The target was a DUF3408 domain-containing protein from Bacteroidota.

Target sequence: MSHKQRQESLESYQEAFLLPHKIIDRKATYLSRSTWERLEFVVRRLGDYGANVSSFLECIALRHLEEYSEDIERWRKL

Starting minibinder: SPSEKEFQEVIEKAEKDFKQLFRSGGTLEELLELMKKYVKYVMDKGYSADQVFEVYVVFTVLIAESFIEDN

The predicted pose of the binder on its target:
Amino acid sequence: MSHKQRQESLESYQEAFLLPHKIIDRKATYLSRSTWERLEFVVRRLGDYGANVSSFLECIALRHLEEYSEDIERWRKL
Amino acid sequence: SPSEKEFQEVIEKAEKDFKQLFRSGGTLEELLELMKKYVKYVMDKGYSADQVFEVYVVFTVLIAESFIEDN
């Protein structure tokens, strides 16, 4: 991968997952300690635009649900 | 339904496979394809929606870690 392509991929990742994201009507959930620490590490190193662990996880969840929405619907019908 | 122990073994294997592919010079496309294979595998095996999401989270984090390591 070229340096330019890598930089564009990094910026795209940061825009997708690591911008500030205010969560309305929050619900608590639990992660393993190791997963939480890895998310926090990514936020520390790549989250210069104001992400925190909660906003990062929210963005990941939203993208996952959108990307796999058809697979999830097919799975439920079984 | 699959046990939590079986799921943790899947996670460990997924991380090992990702790191091995990355270290051997795997392209971003190859790494994304590996993620798709594991997410679909976990879906098809009857793991919970939370567990399927966890696989997606693990790979998303592994991708970010690869950007950090290449700096």

Every structure and change in binding described here was predicted by computation, and none was measured.

## Mutant 1: K36L

K36L, in the binder's second helix, was predicted to impair binding. The lysine had only grazed target Y68, yet with leucine there the binder could not be placed reliably on the target. So light a contact did not explain the loss. The starting design remained the reference, the best design so far and the basis for the next mutant.

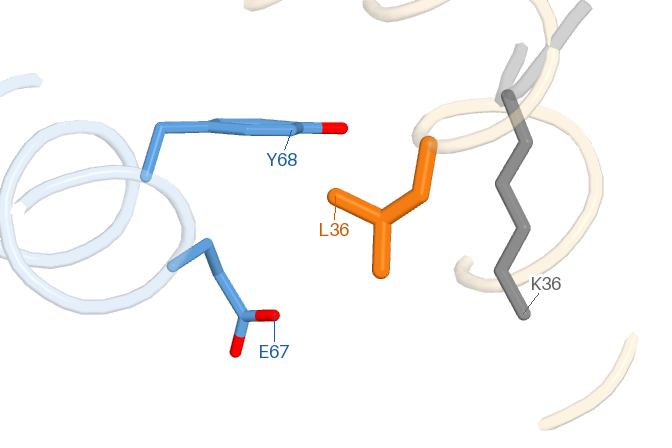
K36L beside target E67 and Y68, with the old side chain in gray, the new one in orange and target residues in blue. The close-ups each come from a single predicted structure, whose polar contacts are dashed; the text counts only contacts that most of the models share.

## Mutant 2: V39E and F53A

Predicted affinity fell sharply with V39E and F53A, and both were discarded. In the reference, binder V39 on helix 2 lay against target Y68, while F53 on helix 3 rested among target L57, I60, A61 and H64. The mutant had no dependable binding mode. Placing a charge against an aromatic ring and removing a large nonpolar side chain could each have contributed.

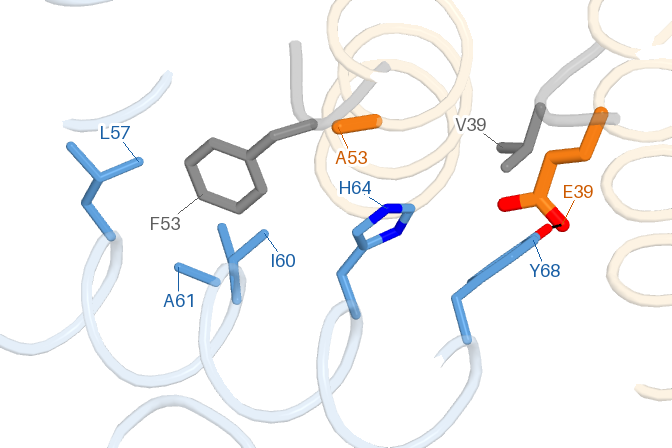
F53A and V39E with target L57, I60, A61, H64 and Y68.

## Mutant 3: M43E and F53E

M43E with F53E was predicted to be severely damaging, so the reference stood. Binder M43, on helix 2, had reached target Y68, D71 and W75, and F53 had covered the largely nonpolar patch around target I60. No convincing complex emerged with the glutamates. Burying carboxylates was probably costly, and target D71 may also have repelled the one at position 43.

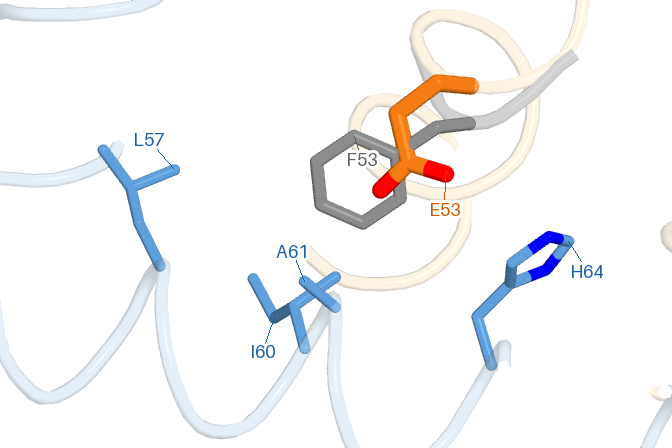
F53E with target L57, I60, A61 and H64.

## Mutant 4: E15Q and V58M

E15Q and V58M left predicted affinity about level and were not kept. Glutamine gave up the salt bridge between binder E15, on helix 1, and target R38. Position 58, on helix 3, had no consistent target contact with either side chain, while binder I68 picked up target V42. The bridge appeared dispensable, perhaps because binder E65 also paired with R38.

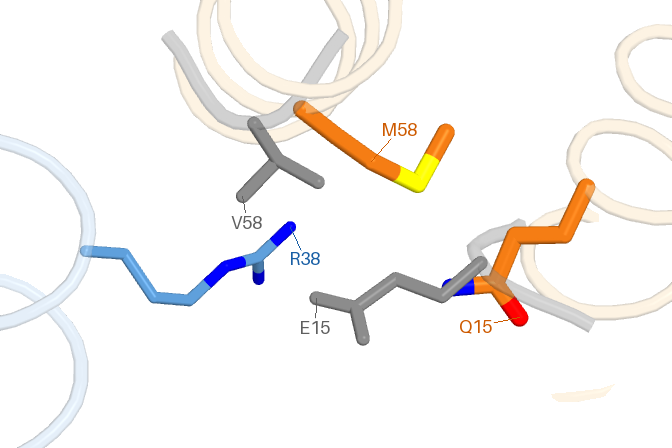
E15Q and V58M with target R38.

## Mutant 5: V52P

V52P was predicted to improve binding, and this mutant became the reference. Valine had leaned on target W75, whereas proline only brushed target H64, so the contacts did not account for the gain. Position 52 lay near the start of binder helix 3, where proline is more easily accommodated than in mid-helix. Its rigid backbone may have helped set the helix in a favorable position.

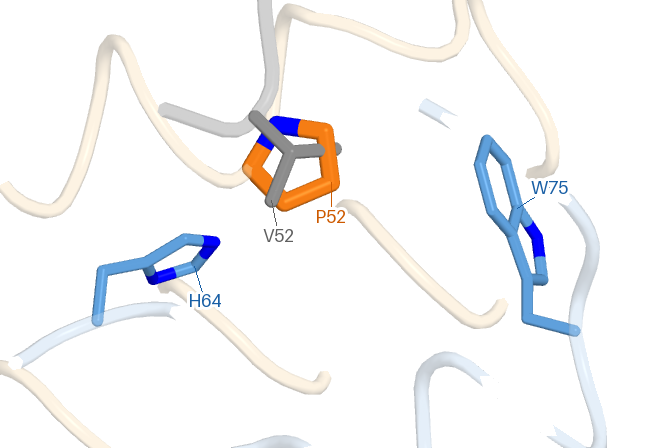
V52P with target H64 and W75.

## Mutant 6: D50E and D70E

D50E and D70E, at opposite ends of helix 3, were predicted to be tolerated without benefit, and neither was adopted. Binder position 50 made no lasting contact before or after. E70 preserved the salt bridge to target R6 and also lay along that side chain, and binder T60 gained contact with target F56. Either acid seemed able to supply the charge that R6 paired with.

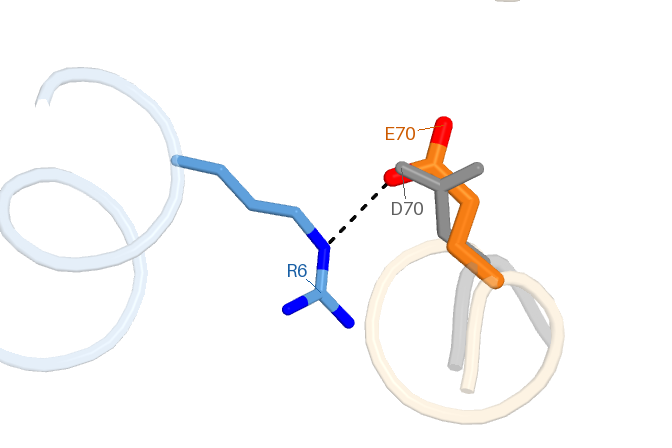
D70E with target R6.

## Mutant 7: T60A

T60A brought a predicted loss, and threonine was retained. From the middle of binder helix 3, T60 had nestled against target Y13, F17 and I60. Alanine preserved the backbone hydrogen bond to Y13 and the contact with I60, but lost the packing against both aromatic rings. Its lone methyl group probably left this part of the interface underfilled.

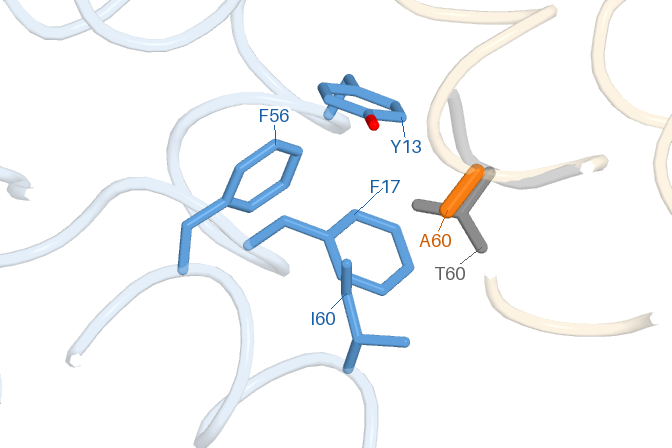
T60A among target Y13, F17, F56 and I60.

## Mutant 8: K36M and F67H

With K36M and F67H the design was far less likely to bind, by the model, and was set aside. In the reference, binder K36 lay against target Y68, and F67, late in helix 3, covered target S9, L10 and Y13. The mutant's placement was uncertain. A smaller, more polar histidine may have served that surface poorly, but K36M was also suspect, since another nonpolar residue there, leucine, had been unfavorable alone.

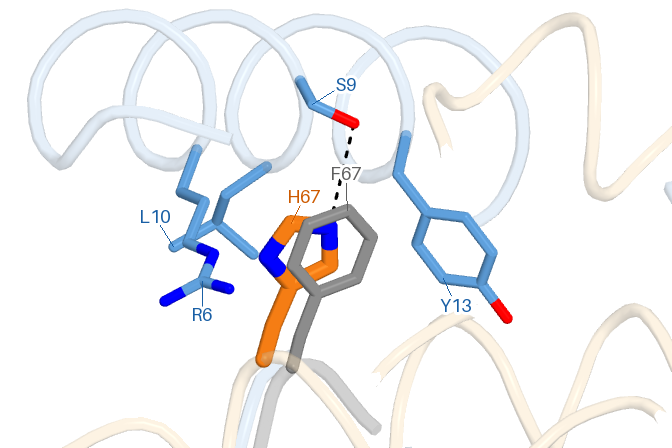
F67H with target R6, S9, L10 and Y13.

## Mutant 9: K40R and P52G

Predicted affinity fell when K40R was combined with P52G, leaving the reference unchanged. On binder helix 2, arginine kept the salt bridge to target D71 but lost lysine's packing against target Y68, and binder M43 lost its Y68 contact too. Glycine skimmed target H64 just as proline had. A more flexible start to helix 3 could have been responsible, though this pair did not separate the two mutations.

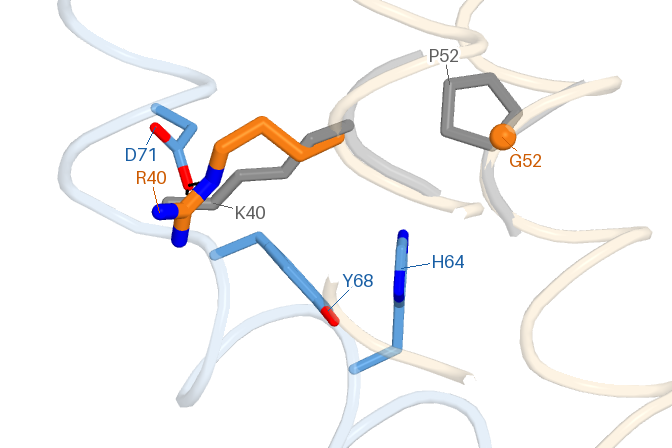
K40R and P52G with target H64, Y68 and D71.

## Mutant 10: K36H and A64G

K36H and A64G together were predicted to be advantageous, and both joined V52P in the reference. Histidine maintained the packing against target Y68 and added a hydrogen bond to it. On helix 3, glycine exchanged alanine's packing against target Y13 and V42 for a backbone hydrogen bond to Y13, while binder T60 gained target F56. A polar ring may have suited the tyrosine at one site, and the absence of a side chain may have allowed a closer approach at the other. Neither mutation was tested alone.

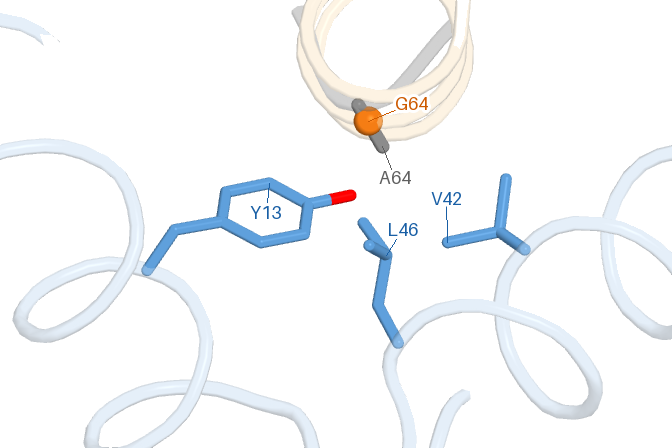
A64G with target Y13, V42 and L46.

## Mutant 11: A49P

A49P made no appreciable difference to predicted binding and was not carried forward. Alanine, in the binder loop before helix 3, had sat against target W75, and proline met that ring only lightly. Close packing there seemed to matter little, unless a stiffer loop made up for it.

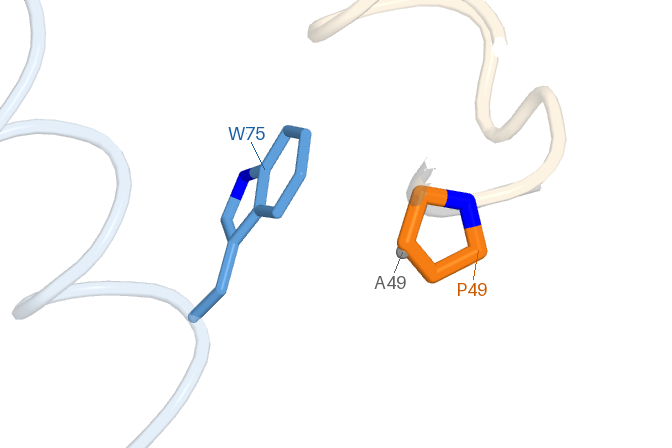
A49P with target W75.

## Mutant 12: Y56H and I63Q

A large predicted loss followed Y56H and I63Q, both in helix 3, and the pair was dropped. Binder Y56 had spanned target I60, R63, H64, E67 and Y68, with a hydrogen bond to E67, and binder I63 had rested on target Y13. The model gave no trustworthy arrangement for the mutant. Making both positions more polar may have weakened their packing, but the share of each was unknown.

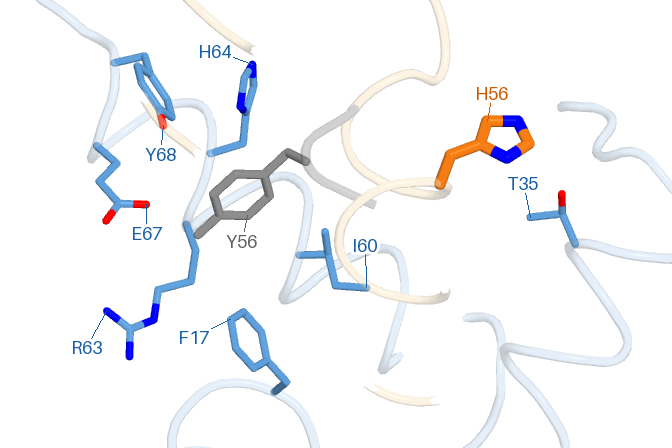
Y56H, laid onto the earlier design's pose, with target residues including I60, R63, H64, E67 and Y68.

## Mutant 13: M35Y and K40R

M35Y and K40R, both in helix 2, were predicted to impair binding greatly and were not kept. Methionine had made glancing contact with target Y68, and tyrosine made similarly faint contact with target E67 and Y68. Arginine held the salt bridge to target D71 but lost lysine's packing against Y68 and D71, while binder H36 gained a hydrogen bond to E67. These modest shifts did not explain so large a fall. The bulky tyrosine may have disturbed the binder's own packing.

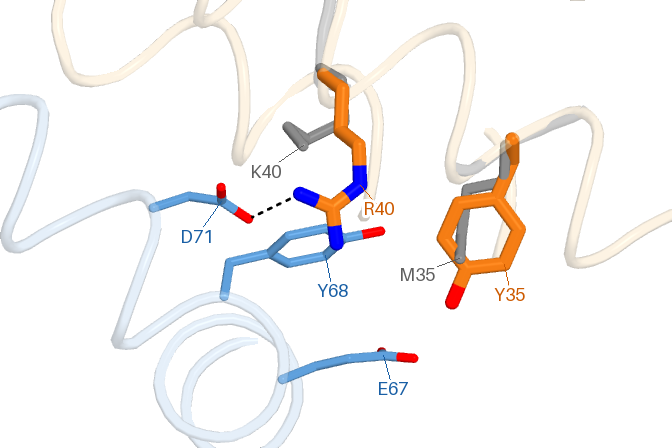
K40R and M35Y with target E67, Y68 and D71.

## Mutant 14: M43Y and F53M

The combination of M43Y and F53M was predicted to be tolerated, with no gain to displace the reference. Binder M43 had contacted target Y68 and D71; tyrosine added target H64, I72 and W75, including a hydrogen bond to H64. Methionine at binder position 53 kept target A61 and H64 and traded I60 for L65. A flexible nonpolar chain may have been an adequate substitute for phenylalanine, or the tyrosine may have offset its cost.

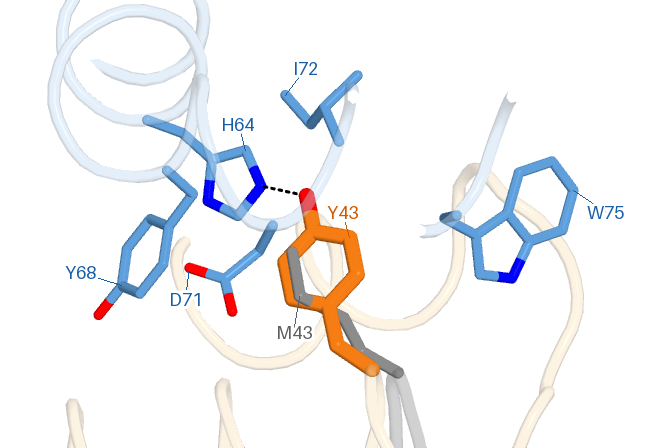
M43Y with target H64, Y68, D71, I72 and W75.

## Mutant 15: Y56S and V61I

Predicted affinity rose with Y56S and V61I, and both entered the reference. Serine replaced tyrosine's broad footprint with packing and a hydrogen bond to target H64 alone, while isoleucine met target R38 and L39 as valine had. Elsewhere, binder L28 on helix 2 gained a backbone hydrogen bond to target S9 and packing against target S12 and Y13, and binder E15 lost its bridge to R38. These distant changes suggested that the binder had settled differently, perhaps because the bulky ring was gone, although the gain could only be assigned to the pair.

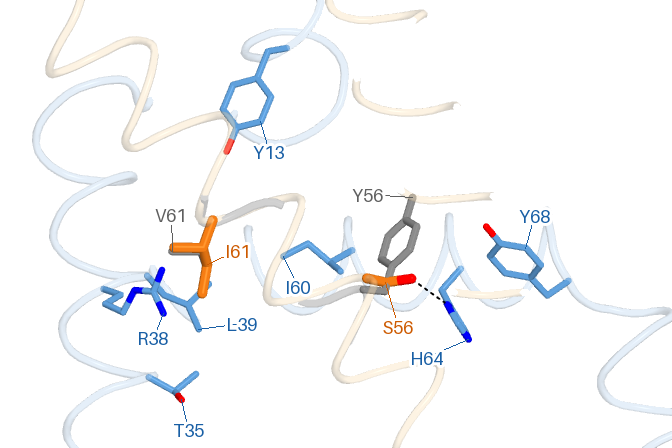
Y56S and V61I with target residues including R38, L39, I60, H64 and Y68.

## Mutant 16: G64F

G64F made the design much less likely to bind, by the model, so glycine stayed. Phenylalanine reached target Y13, Q14, F17, V42, L46 and F56, but the backbone hydrogen bond to Y13 disappeared. Binder L28 lost its hydrogen bond to target S9 and its packing against S12, and binder K40 lost its packing against target D71. New links from binder E15, G26 and L32 to target R38, R6 and Y13, respectively, did not compensate. The ring probably acted as a wedge where a close approach was favored.

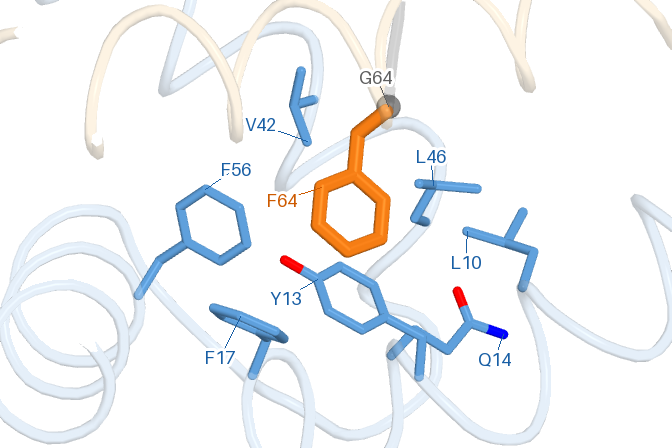
G64F among target L10, Y13, Q14, F17, V42, L46 and F56.

## Mutant 17: K40R

On its own, K40R was predicted to be neutral, and the reference kept lysine. Arginine preserved the packing against target Y68 and D71 and bridged to target E67 as well as D71, while binder H36 also came against E67. The extra ion pair brought no evident benefit. This pointed toward P52G and M35Y as the liabilities in mutants 9 and 13, though those were built on earlier references, where arginine had packed less well.

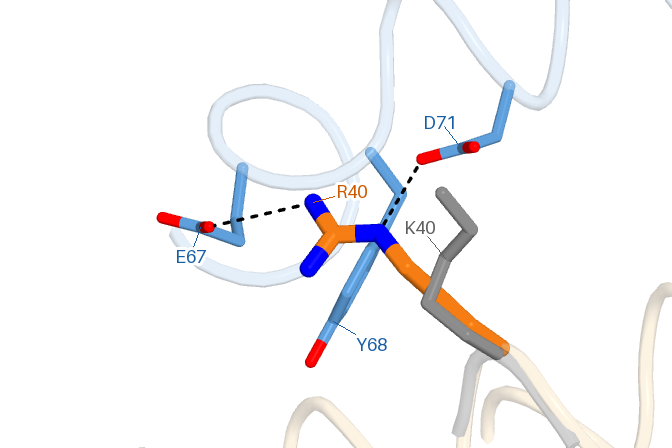
K40R with target E67, Y68 and D71.

## Mutant 18: F53W and F67W

F53W with F67W was predicted to be damaging, and both phenylalanines were retained. The tryptophans met the same partners as before: target I60, A61 and H64 for binder position 53, and target S9, L10 and Y13 for position 67. The contacts therefore offered no explanation, although the larger ring may have fitted awkwardly at one or both sites.

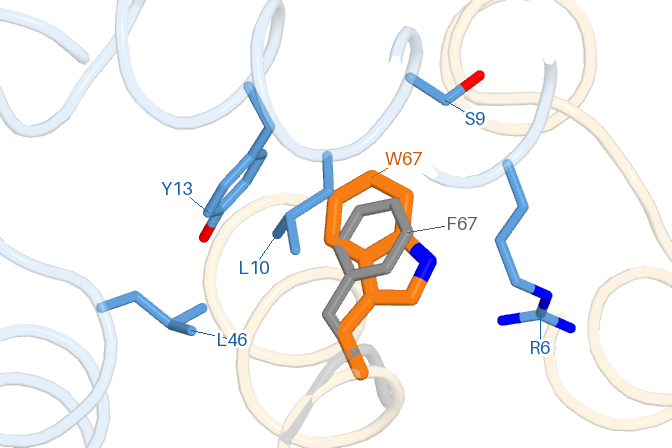
F67W with target R6, S9, L10, Y13 and L46.

## The resulting design

The best design was mutant 15, which carried K36H, V52P, Y56S, V61I and A64G. It showed a large predicted gain over the start, and its interface was modelled with confidence.

Final sequence: SPSEKEFQEVIEKAEKDFKQLFRSGGTLEELLELMHKYVKYVMDKGYSADQPFEVSVVFTILIGESFIEDN

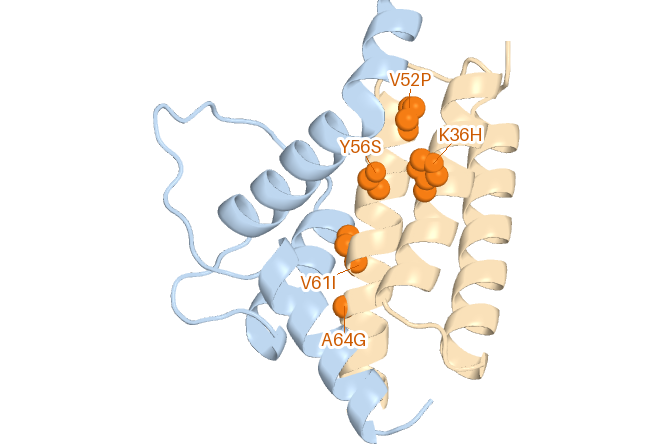
The whole final complex, with the target in pale blue, the binder in pale orange and the side chains that differ from the start as orange spheres.

## What the predictions favored

Binder helix 3 carried most of the interface. The predictions favored nonpolar packing from F53 against target I60, A61 and H64, and from I63 and F67 around target Y13, although these positions were only varied alongside others. Position 60 did better with threonine than alanine, apparently by reaching target Y13 and F17. Binder I61 and I68 covered the target helix from R38 to L46. Small residues had a place too: G64 and S56 each made a hydrogen bond and each arrived in an advantageous pair. Near the start of the helix, P52 was the only mutation to give a predicted gain by itself.

On helix 2, the favored design surrounded target Y68 with a hydrogen-bonding H36, nonpolar V39 and M43, and the long chain of K40, while L28 engaged target S9, S12 and Y13. Complementary charges paired binder K40, E65 and D70 with target D71, R38 and R6, respectively. Like-for-like swaps at positions 40 and 70 could be tolerated but added nothing, and the salt bridge from binder E15 appeared optional.

The predictions argued against leucine at binder position 36, alanine at 60 and, most strongly of the single mutations, phenylalanine at 64. Paired mutations also cast doubt on acids at 39, 43 and 53, alanine at 53, more polar residues at 63 and 67, tryptophan at 53 and 67, tyrosine at 35, methionine at 36, glycine at 52 and histidine at 56. Added bulk and added contacts did not reliably raise predicted affinity. The model favored nonpolar side chains sized to their patches, with small residues where the two proteins appeared to come closest.